A leucine on a β-strand of the target, a DUF7054 domain-containing protein, offers a binder both a nonpolar side chain to rest against and a backbone to pair with. Nearby lie a helix and loops bearing charged residues.

Target sequence: MGGTVSTPQTDKFPLDTTESNDSLLRPSKLLLNVSIENTLGAIQVLMLPEDTVGQLVKVALMTYDKEKRRPLLKDTDPNRYQLHYSPFTLESLKVSEKLKNLGSRNFFLCSKPSSI

The binder is a nanobody (VHH), numbered sequentially along its chain, and it starts as: QLQLVESGGGLVQAGGSLRLSCTASGFASSMGWFRQGPGKEREFVASINGILDTTYYADSVKGRFTISRDNAKNTLYLQMNSLKSEDTAVYYCAATKLTISRGPLEEELVDYWGKGTRVTVSS

A model of the two together, with the target as the first chain:
């Protein structure tokens, strides 16, 4: 079965009193850039604010593979990778974190350290 | 740039079937079909996400139309069954380079359009 487009729309409606102050400023989709360690050219993807870091890692790796980019990645298993705000940050982002909560549109994807 | 060439349009009687094809000259991340009937605005018909291969359909065609893609040939298909007179339109192949994680191909995101193929459904 194919997907159904529910044309959504809500309107319009006048301000929904239950929304946060920032909800009107958030786009319905997020245009993100993911740079993969030891590769050229960022992967650009359009994600939903409710998507997670883990989903972004998967989409970025699949996009790289499907675009047949070089060099080939040694492994495309998302569990072998972690996402950071930049190549210069030591801490990786939590896999379950929602993209809307991150405050950046640019990320760096690298292999997990071999030890812990 | 990416070129899209549609084929398969024609005249068909109501209740009949028709298969449209769209060949792309290179990789496109998401592809889909839009249509424009006489005197109407162009509207979304169906799309397929190039990464997850998920499909999306307008409510007016759901259950009657099936979109599919052959990535090795860069070719998009639309199988149209149980055709109705309101399906009469010029059908346009559409594509974007931007990867979309989920959701239908929105017209505003289309980077490339085909020239269209005409489908006429007679009573």
């Amino acid at each position: 079965m194919g997907g159904t487009v529910s044309t959504p729309q809500t309107d319009k409606f006048p301000l929904d009193t239950t929304e946060s102050n920032d909800s009107l400023l958030r786009p319905s989709k997020l245009l993100l850039n993911v740079s993969i360690e030891n590769t050229l050219g960022a992967i650009q993807v359009l994600m939903l604010p409710e998507d997670t870091v883990g989903q972004l890692v998967k989409v970025a790796l699949m996009t790289y593979d499907k675009e047949k980019r070089r060099p080939l990645l040694k492994d495309t298993d998302p569990n072998r990778y972690q996402l950071h705000y930049s190549p210069f940050t030591l801490e990786s982002l939590k896999v379950s974190e929602k993209l809307k909560n991150l405050g950046s549109r640019n990320f760096f994807l690298c292999s997990k350290p071999s030890s812990i | 740039q990416l070129q899209l060439v549609e084929s398969g349009g024609g005249l068909v009687q109501a209740g009949g079937s028709l298969r449209l094809s769209c060949t792309a000259s290179g990789f496109a991340s998401s592809m889909g079909w839009f249509r424009q009937g006489p005197g109407k605005e162009r509207e979304f018909v169906a799309s397929i996400n190039g990464i997850l291969d998920t499909t999306y359909y307008a409510d007016s065609v759901k259950g009657r139309f099936t979109i599919s893609r052959d990535n090795a040939k860069n070719t998009l298909y639309l199988q149209m069954n149980s055709l109705k007179s309101e399906d009469t339109a010029v059908y346009y192949c559409a594509a974007t380079k931007l990867t979309i994680s989920r959701g239908p191909l929105e017209e505003e995101l289309v980077d490339y359009w085909g020239k269209g193929t005409r489908v006429t459904v007679s009573s």

All structures and binding effects here come from computation, and only experiments could confirm them. Each variant is compared with the parent sequence, the best design up to that point.

## Ser101Asp

The binder's Ser101 hydrogen-bonds to the target's Leu46 backbone and Asp51, and rests against Met47. What does Ser101Asp do?

Prediction: The variant ranks worse. No reliable binding pose emerges, possibly because the new carboxylate is repelled by Asp51.

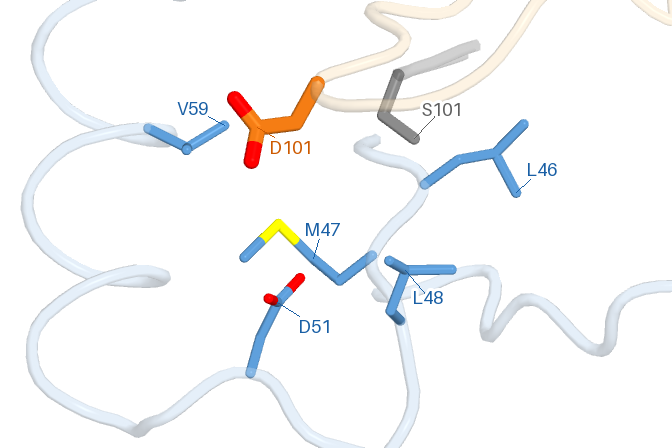
Ser101Asp, with the old side chain gray, the new one orange, and target residues including Leu46, Met47 and Asp51 blue. The close-ups each come from a single predicted structure, whose polar contacts are dashed; the text goes by what most predictions agree on, which may be fewer bonds.

## Leu98Glu

Binder Leu98 lies against the target's Leu31, Gln44, Val45 and Leu46. How does Leu98Glu fare?

Prediction: It is predicted to be harmful. The binder's placement becomes uncertain, and a likely cause is the cost of burying a charge on this largely nonpolar patch.

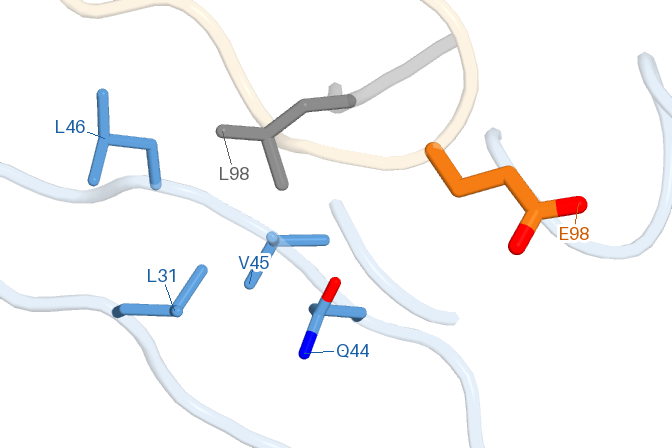
Leu98Glu laid onto the parent's pose, beside target Leu31, Gln44, Val45 and Leu46.

## Leu98Lys

What if Leu98Lys brings a positive charge to the same strand patch?

Prediction: This ranks worse, again without a dependable pose. Since neither charge is accepted, the loss of leucine's nonpolar fit probably matters more than the sign.

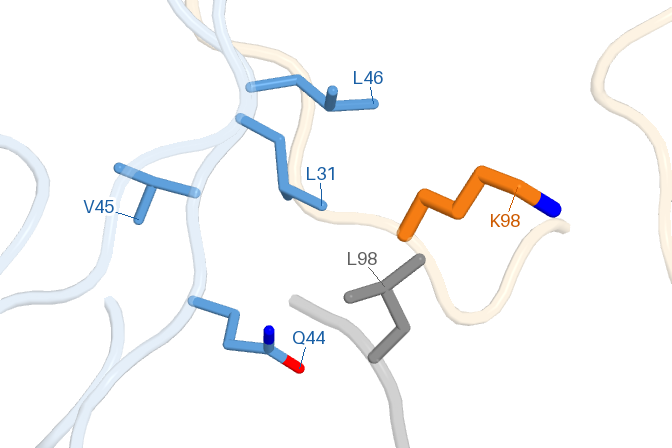
Leu98Lys with target Leu31, Gln44, Val45 and Leu46.

## Asp53Glu

Binder Asp53 only grazes target Lys66. What follows when Asp53Glu lengthens the side chain and keeps its charge?

Prediction: The substitution is predicted to be harmful. The complex has no well-defined arrangement, which so faint an original contact does not explain.

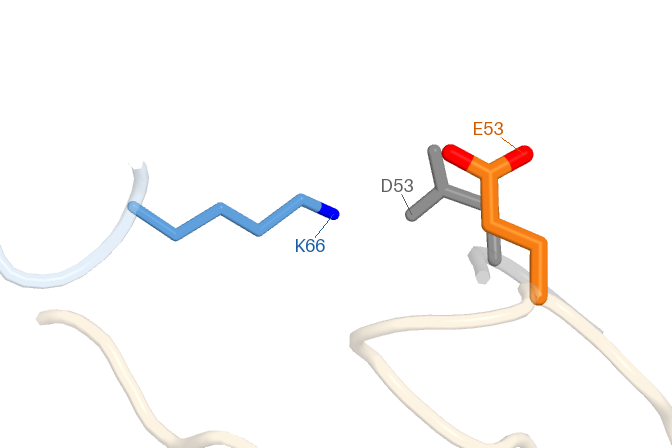
Asp53Glu with target Lys66.

## Thr99Ile

Binder Thr99 touches target Val45 and pairs its backbone with that of Leu46. How does Thr99Ile compare?

Prediction: It ranks worse, and the binder cannot be placed with confidence. Isoleucine keeps threonine's branching, so the added bulk or the missing hydroxyl may be responsible.

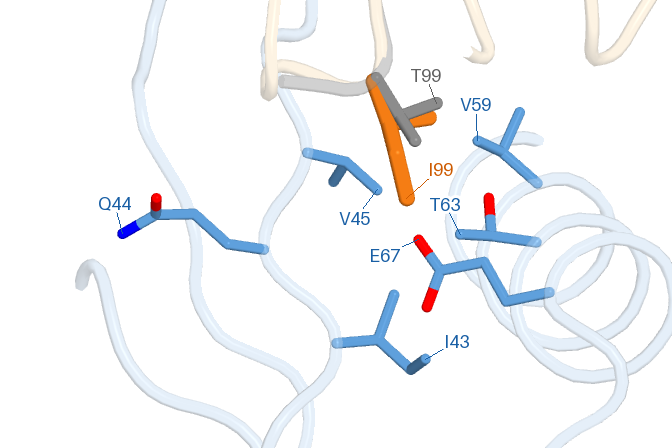
Thr99Ile laid onto the parent's pose, near target Gln44, Val45, Val59 and Thr63.

## Gly50Asn

Binder Gly50 hydrogen-bonds through its backbone to target Lys66. What comes of adding a side chain with Gly50Asn?

Prediction: The variant ranks far better and becomes the parent sequence. The backbone bond remains, and binder Thr99 gains a hydrogen bond to target Thr63. Asparagine makes no new target contact itself, so it may act indirectly, perhaps by steadying a backbone that glycine leaves flexible.

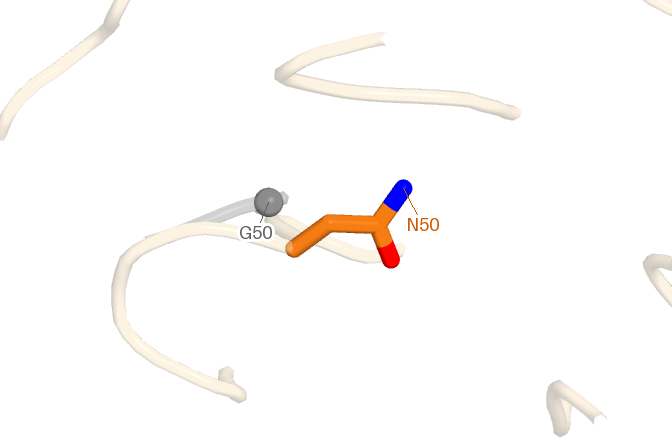
Gly50Asn, with no target residue close enough to be drawn.

## Arg102Leu

Binder Arg102 leans on target Leu48 and forms a salt bridge with Asp51. What is the effect of Arg102Leu?

Prediction: It is predicted to be very harmful. Leucine still meets Leu48 but cannot pair with Asp51, suggesting that nonpolar contact alone is insufficient here.

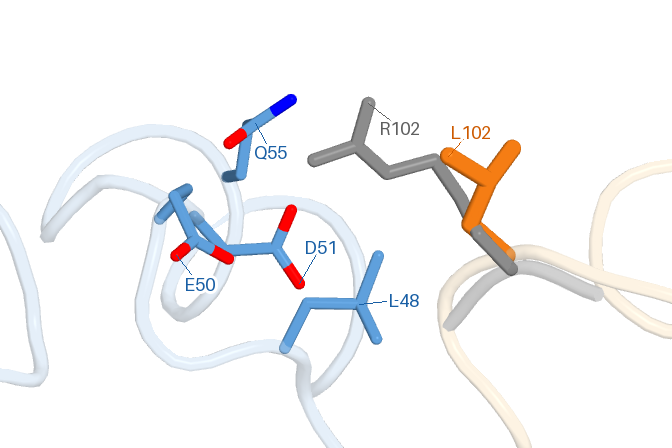
Arg102Leu with target Leu48, Glu50, Asp51 and Gln55.

## Ile51Leu

Binder Ile51 sits against Met62, Thr63 and Lys66 of the target helix, with its backbone hydrogen-bonded to Lys66. How does the isomer swap Ile51Leu rank?

Prediction: It ranks far worse. Leucine touches Met62 and Lys66 but loses Thr63 and the backbone bond. Binder Ile100 gains contact with target Leu46, while the salt bridge that binder Asp53 makes to Lys66 in this parent disappears. Isoleucine's branch near the backbone probably fits the helix more closely.

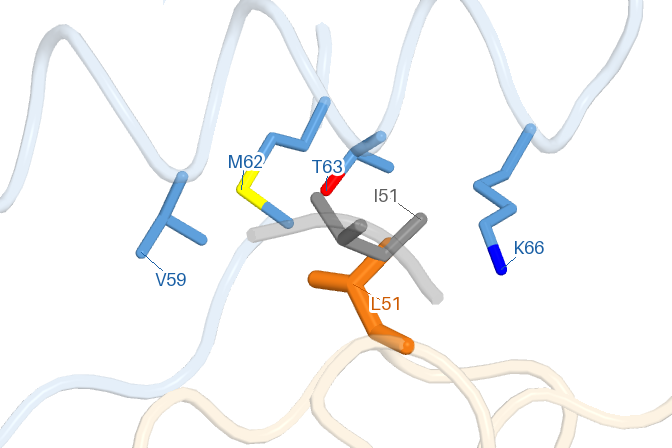
Ile51Leu with target Val59, Met62, Thr63 and Lys66.

## Leu52Glu

Binder Leu52 rests on target Met62. What happens with Leu52Glu?

Prediction: The variant ranks far worse. Glutamate trades Met62 for a salt bridge to target Lys58, and binder Ile51 and Asp53 lose their hold on Lys66. New packing by binder Asn50, Thr99 and Ile100 does not compensate. The nonpolar contact with Met62 seems to help seat this loop on the helix.

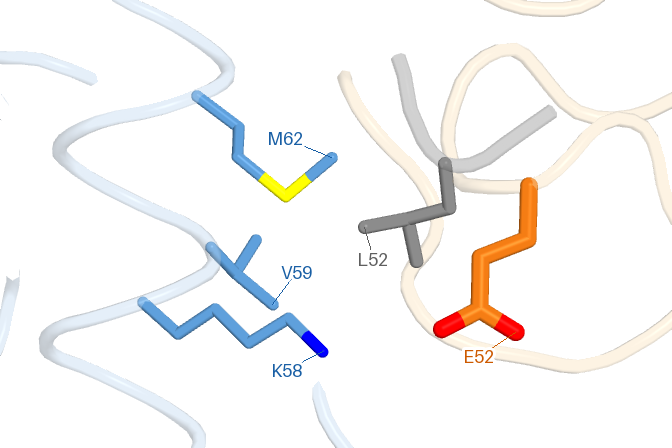
Leu52Glu with target Lys58, Val59 and Met62.

## Ile51Gln

Ile51Gln puts an amide where the binder's isoleucine meets target Met62, Thr63 and Lys66. What is the result?

Prediction: It is predicted to be very harmful, and no trustworthy pose results. Together with Ile51Leu, this suggests that the helix favors both the nonpolar character and the shape of isoleucine.

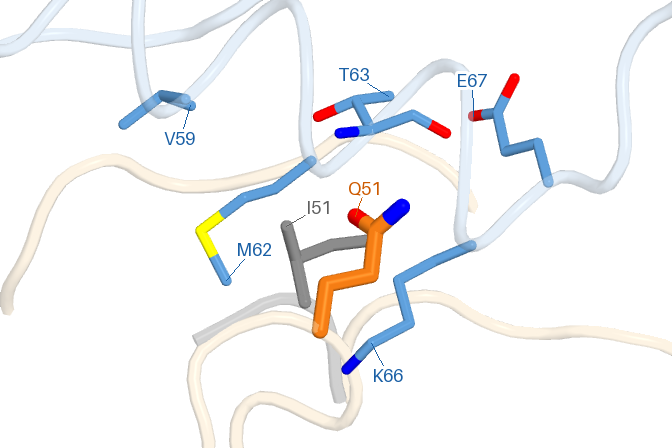
Ile51Gln laid onto the parent's pose, near target Met62, Thr63 and Lys66.

## Ser101Thr

Binder Ser101 bonds to target Leu46 and Asp51 and touches Met47. What does Ser101Thr do by keeping the hydroxyl and adding a methyl group?

Prediction: It ranks far worse. The binder shifts, and threonine retains only the Met47 contact. Binder Ile51 loses its backbone bond to Lys66, while Leu52 and Leu109 come away from target Met62 and Leu46, respectively. Even a methyl group apparently crowds this spot.

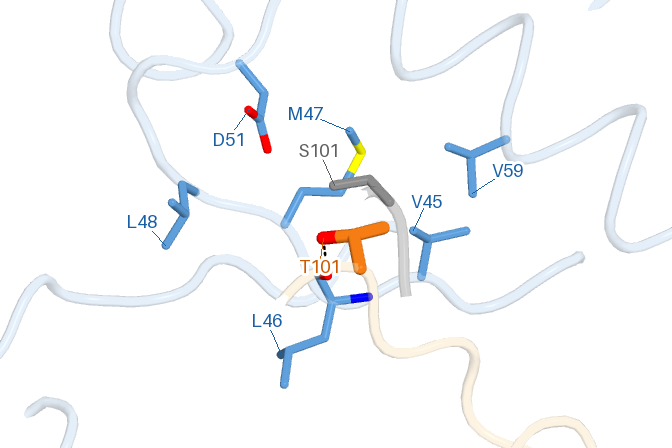
Ser101Thr among target residues including Val45, Leu46, Met47 and Asp51.

## Leu109Glu

In the parent sequence, binder Leu109 lies against target Leu46. How does Leu109Glu fare?

Prediction: This substitution is predicted to be very harmful. Glutamate finds no lasting partner. Binder Ile51 also loses its backbone bond to target Lys66, Leu98 its contact with Gln44, and Glu106 its salt bridge to Lys29. A nonpolar cover over Leu46 may help orient the whole binder.

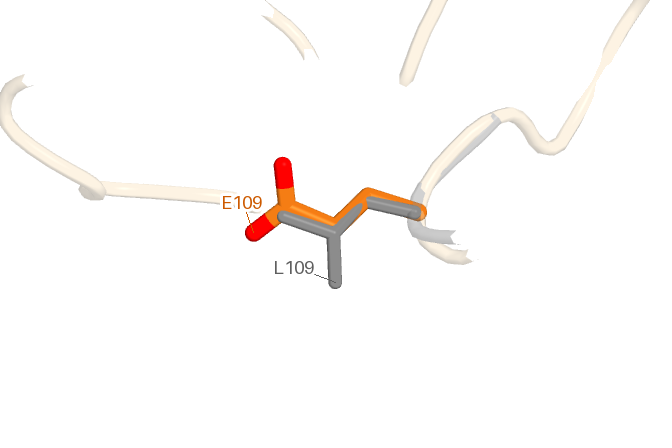
Leu109Glu, with the parent laid onto the new pose and no target residue close enough to be drawn.

## Ser101Leu

What if Ser101Leu replaces the binder's serine, bonded to target Leu46 and Asp51, with a nonpolar side chain beside Met47?

Prediction: The variant ranks far worse and has no settled pose. Leucine lacks the hydroxyl and is probably too large to let the backbones pair.

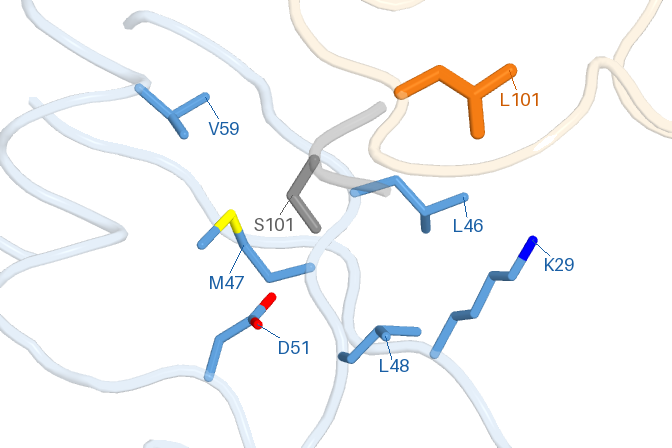
Ser101Leu laid onto the parent's pose, near target Leu46, Met47 and Asp51.

## Ser29Arg

Binder Ser29 just brushes target Glu67. What does the long, positive side chain of Ser29Arg bring?

Prediction: It is predicted to be very harmful. Arginine forms a salt bridge with Glu67, touches Thr63 and bonds to the Gln44 backbone, but it also approaches the target's positive Arg69. Binder Asn50 loses its bond to Lys66, and Leu98 its contact with Leu46. Repulsion and disturbed contacts plausibly outweigh the gains.

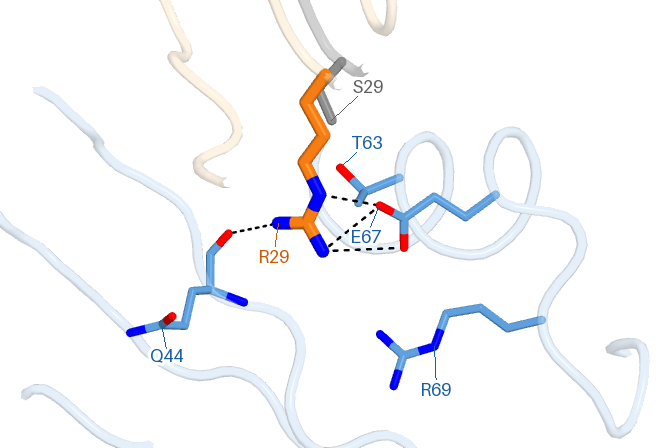
Ser29Arg with target Gln44, Thr63, Glu67 and Arg69.

## Arg102His

How does Arg102His compare with the binder's arginine, which touches target Leu48 and pairs its charge with Asp51?

Prediction: It is predicted to be harmless, ranking about the same, and the parent sequence keeps arginine. Histidine preserves the Leu48 contact and hydrogen-bonds to Asp51. Set beside Arg102Leu, this implies that Asp51 needs a polar partner but not necessarily a salt bridge.

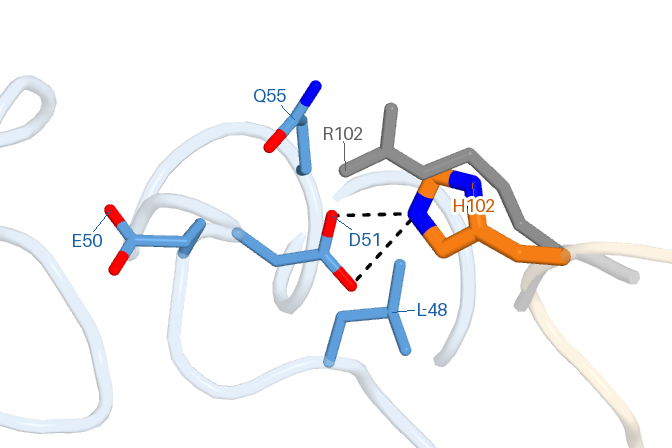
Arg102His with target Leu48, Glu50, Asp51 and Gln55.

## Ser101Ile

Ser101Ile places a branched hydrocarbon where the binder's serine meets target Leu46, Met47 and Asp51. Where does it rank?

Prediction: It ranks far worse, leaving the binding geometry unresolved. Aspartate, threonine, leucine and isoleucine are all larger than serine, so limited room is the simplest shared explanation.

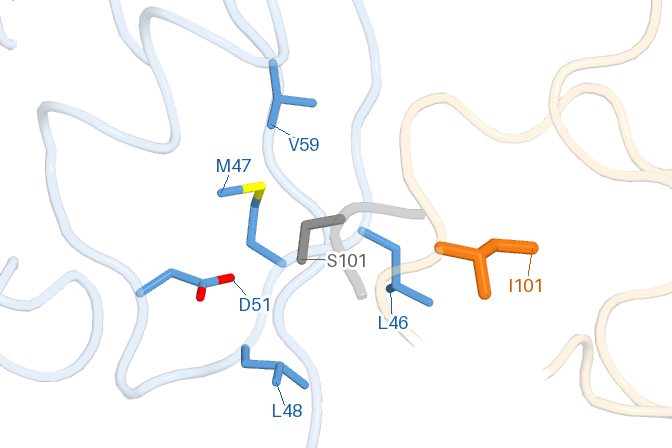
Ser101Ile laid onto the parent's pose, near target Leu46, Met47 and Asp51.

## Leu98Phe

In this parent, binder Leu98 contacts target Leu31, Gln44 and Leu46. What follows from introducing an aromatic ring with Leu98Phe?

Prediction: The change is predicted to be very harmful. No convincing pose is found. Phenylalanine is nonpolar too, so its broad, rigid ring is the likely obstacle.

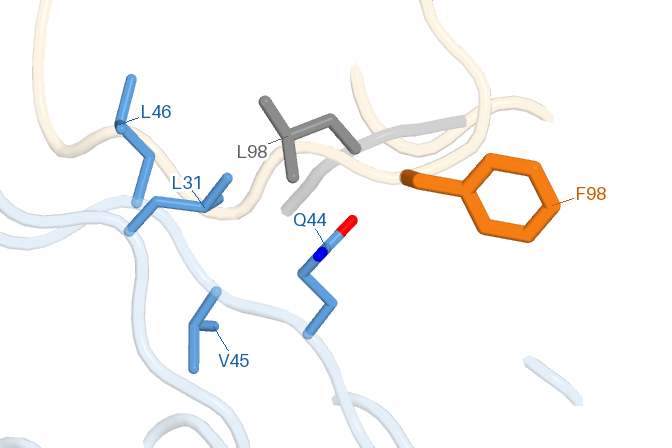
Leu98Phe laid onto the parent's pose, beside target Leu31, Gln44, Val45 and Leu46.

## Asp53Gln

Binder Asp53 forms a salt bridge with target Lys66 in the parent sequence. What does the neutral amide of Asp53Gln do?

Prediction: The variant ranks far worse. Glutamine hardly reaches Lys66, and the backbones of binder Asn50 and Ile51 stop bonding to it. Aspartate may hold the lysine in position, and the earlier Asp53Glu result suggests that length matters as well as charge.

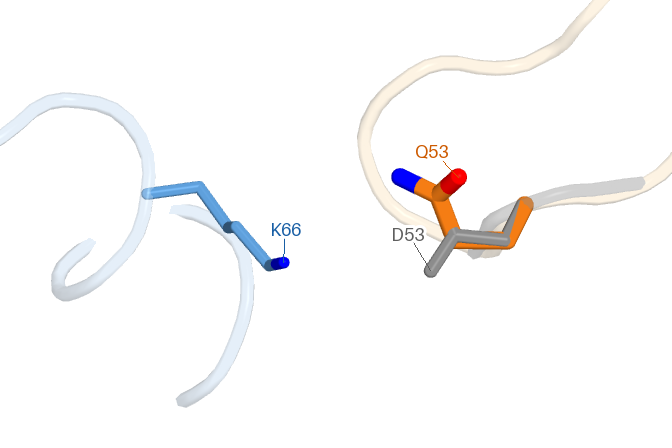
Asp53Gln beside target Lys66, with the parent laid onto the new pose.

## Leu98Ile

Leu98Ile moves the branch in the binder side chain that meets target Leu31, Gln44 and Leu46. How does it fare?

Prediction: It is predicted to be helpful and is carried into the parent sequence. Isoleucine keeps Leu31 and Gln44 but gives up Leu46, and binder Thr99 gains a backbone-to-backbone bond with Gln44. Hydrogen bonds from binder Asn50 to Lys66 and from Ser101 to Asp51 are lost. Isoleucine favors extended backbones, so better strand pairing may outweigh those losses.

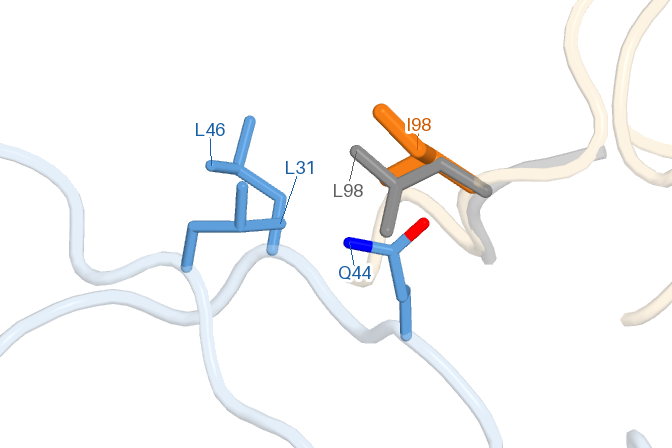
Leu98Ile beside target Leu31, Gln44 and Leu46, with the parent laid onto the new pose.

## What the predictions favor

The best design overall is Gly50Asn + Leu98Ile, which ranks far better than the start and has a confidently predicted interface.

Its sequence is: QLQLVESGGGLVQAGGSLRLSCTASGFASSMGWFRQGPGKEREFVASINNILDTTYYADSVKGRFTISRDNAKNTLYLQMNSLKSEDTAVYYCAATKITISRGPLEEELVDYWGKGTRVTVSS

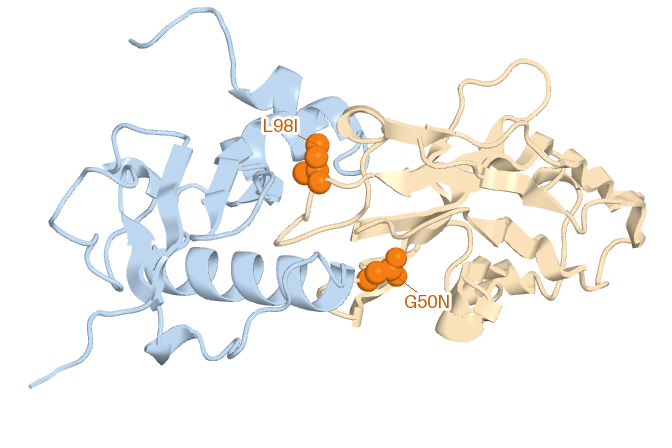
The whole final complex, with the target pale blue, the binder pale orange, and the side chains of Gly50Asn + Leu98Ile as orange spheres.

Along the target strand, the predictions favor backbone pairing with Gln44 and Leu46 through binder Thr99 and Ser101. Position 98 does best with a medium-sized aliphatic side chain, isoleucine ahead of leucine. Position 99 suits threonine, which also bonds to target Thr63, and position 101 suits the small serine. Nearby, binder Leu109 covers Leu46, and arginine or histidine at 102 combines contact with target Leu48 and a polar link to Asp51.

Against the target helix, they favor nonpolar Ile51 and Leu52 over Met62, the short, acidic Asp53 beside Lys66, and asparagine over glycine at binder position 50. Binder Phe27 also touches the helix, and Glu106 pairs with target Lys29, though neither is varied here.

The predictions argue against charge or an aromatic ring at 98, extra bulk at 99 or 101, a purely nonpolar residue at 102, and polar replacements at 51, 52 or 109. They also disfavor new salt bridges that come at the expense of existing packing and backbone bonds.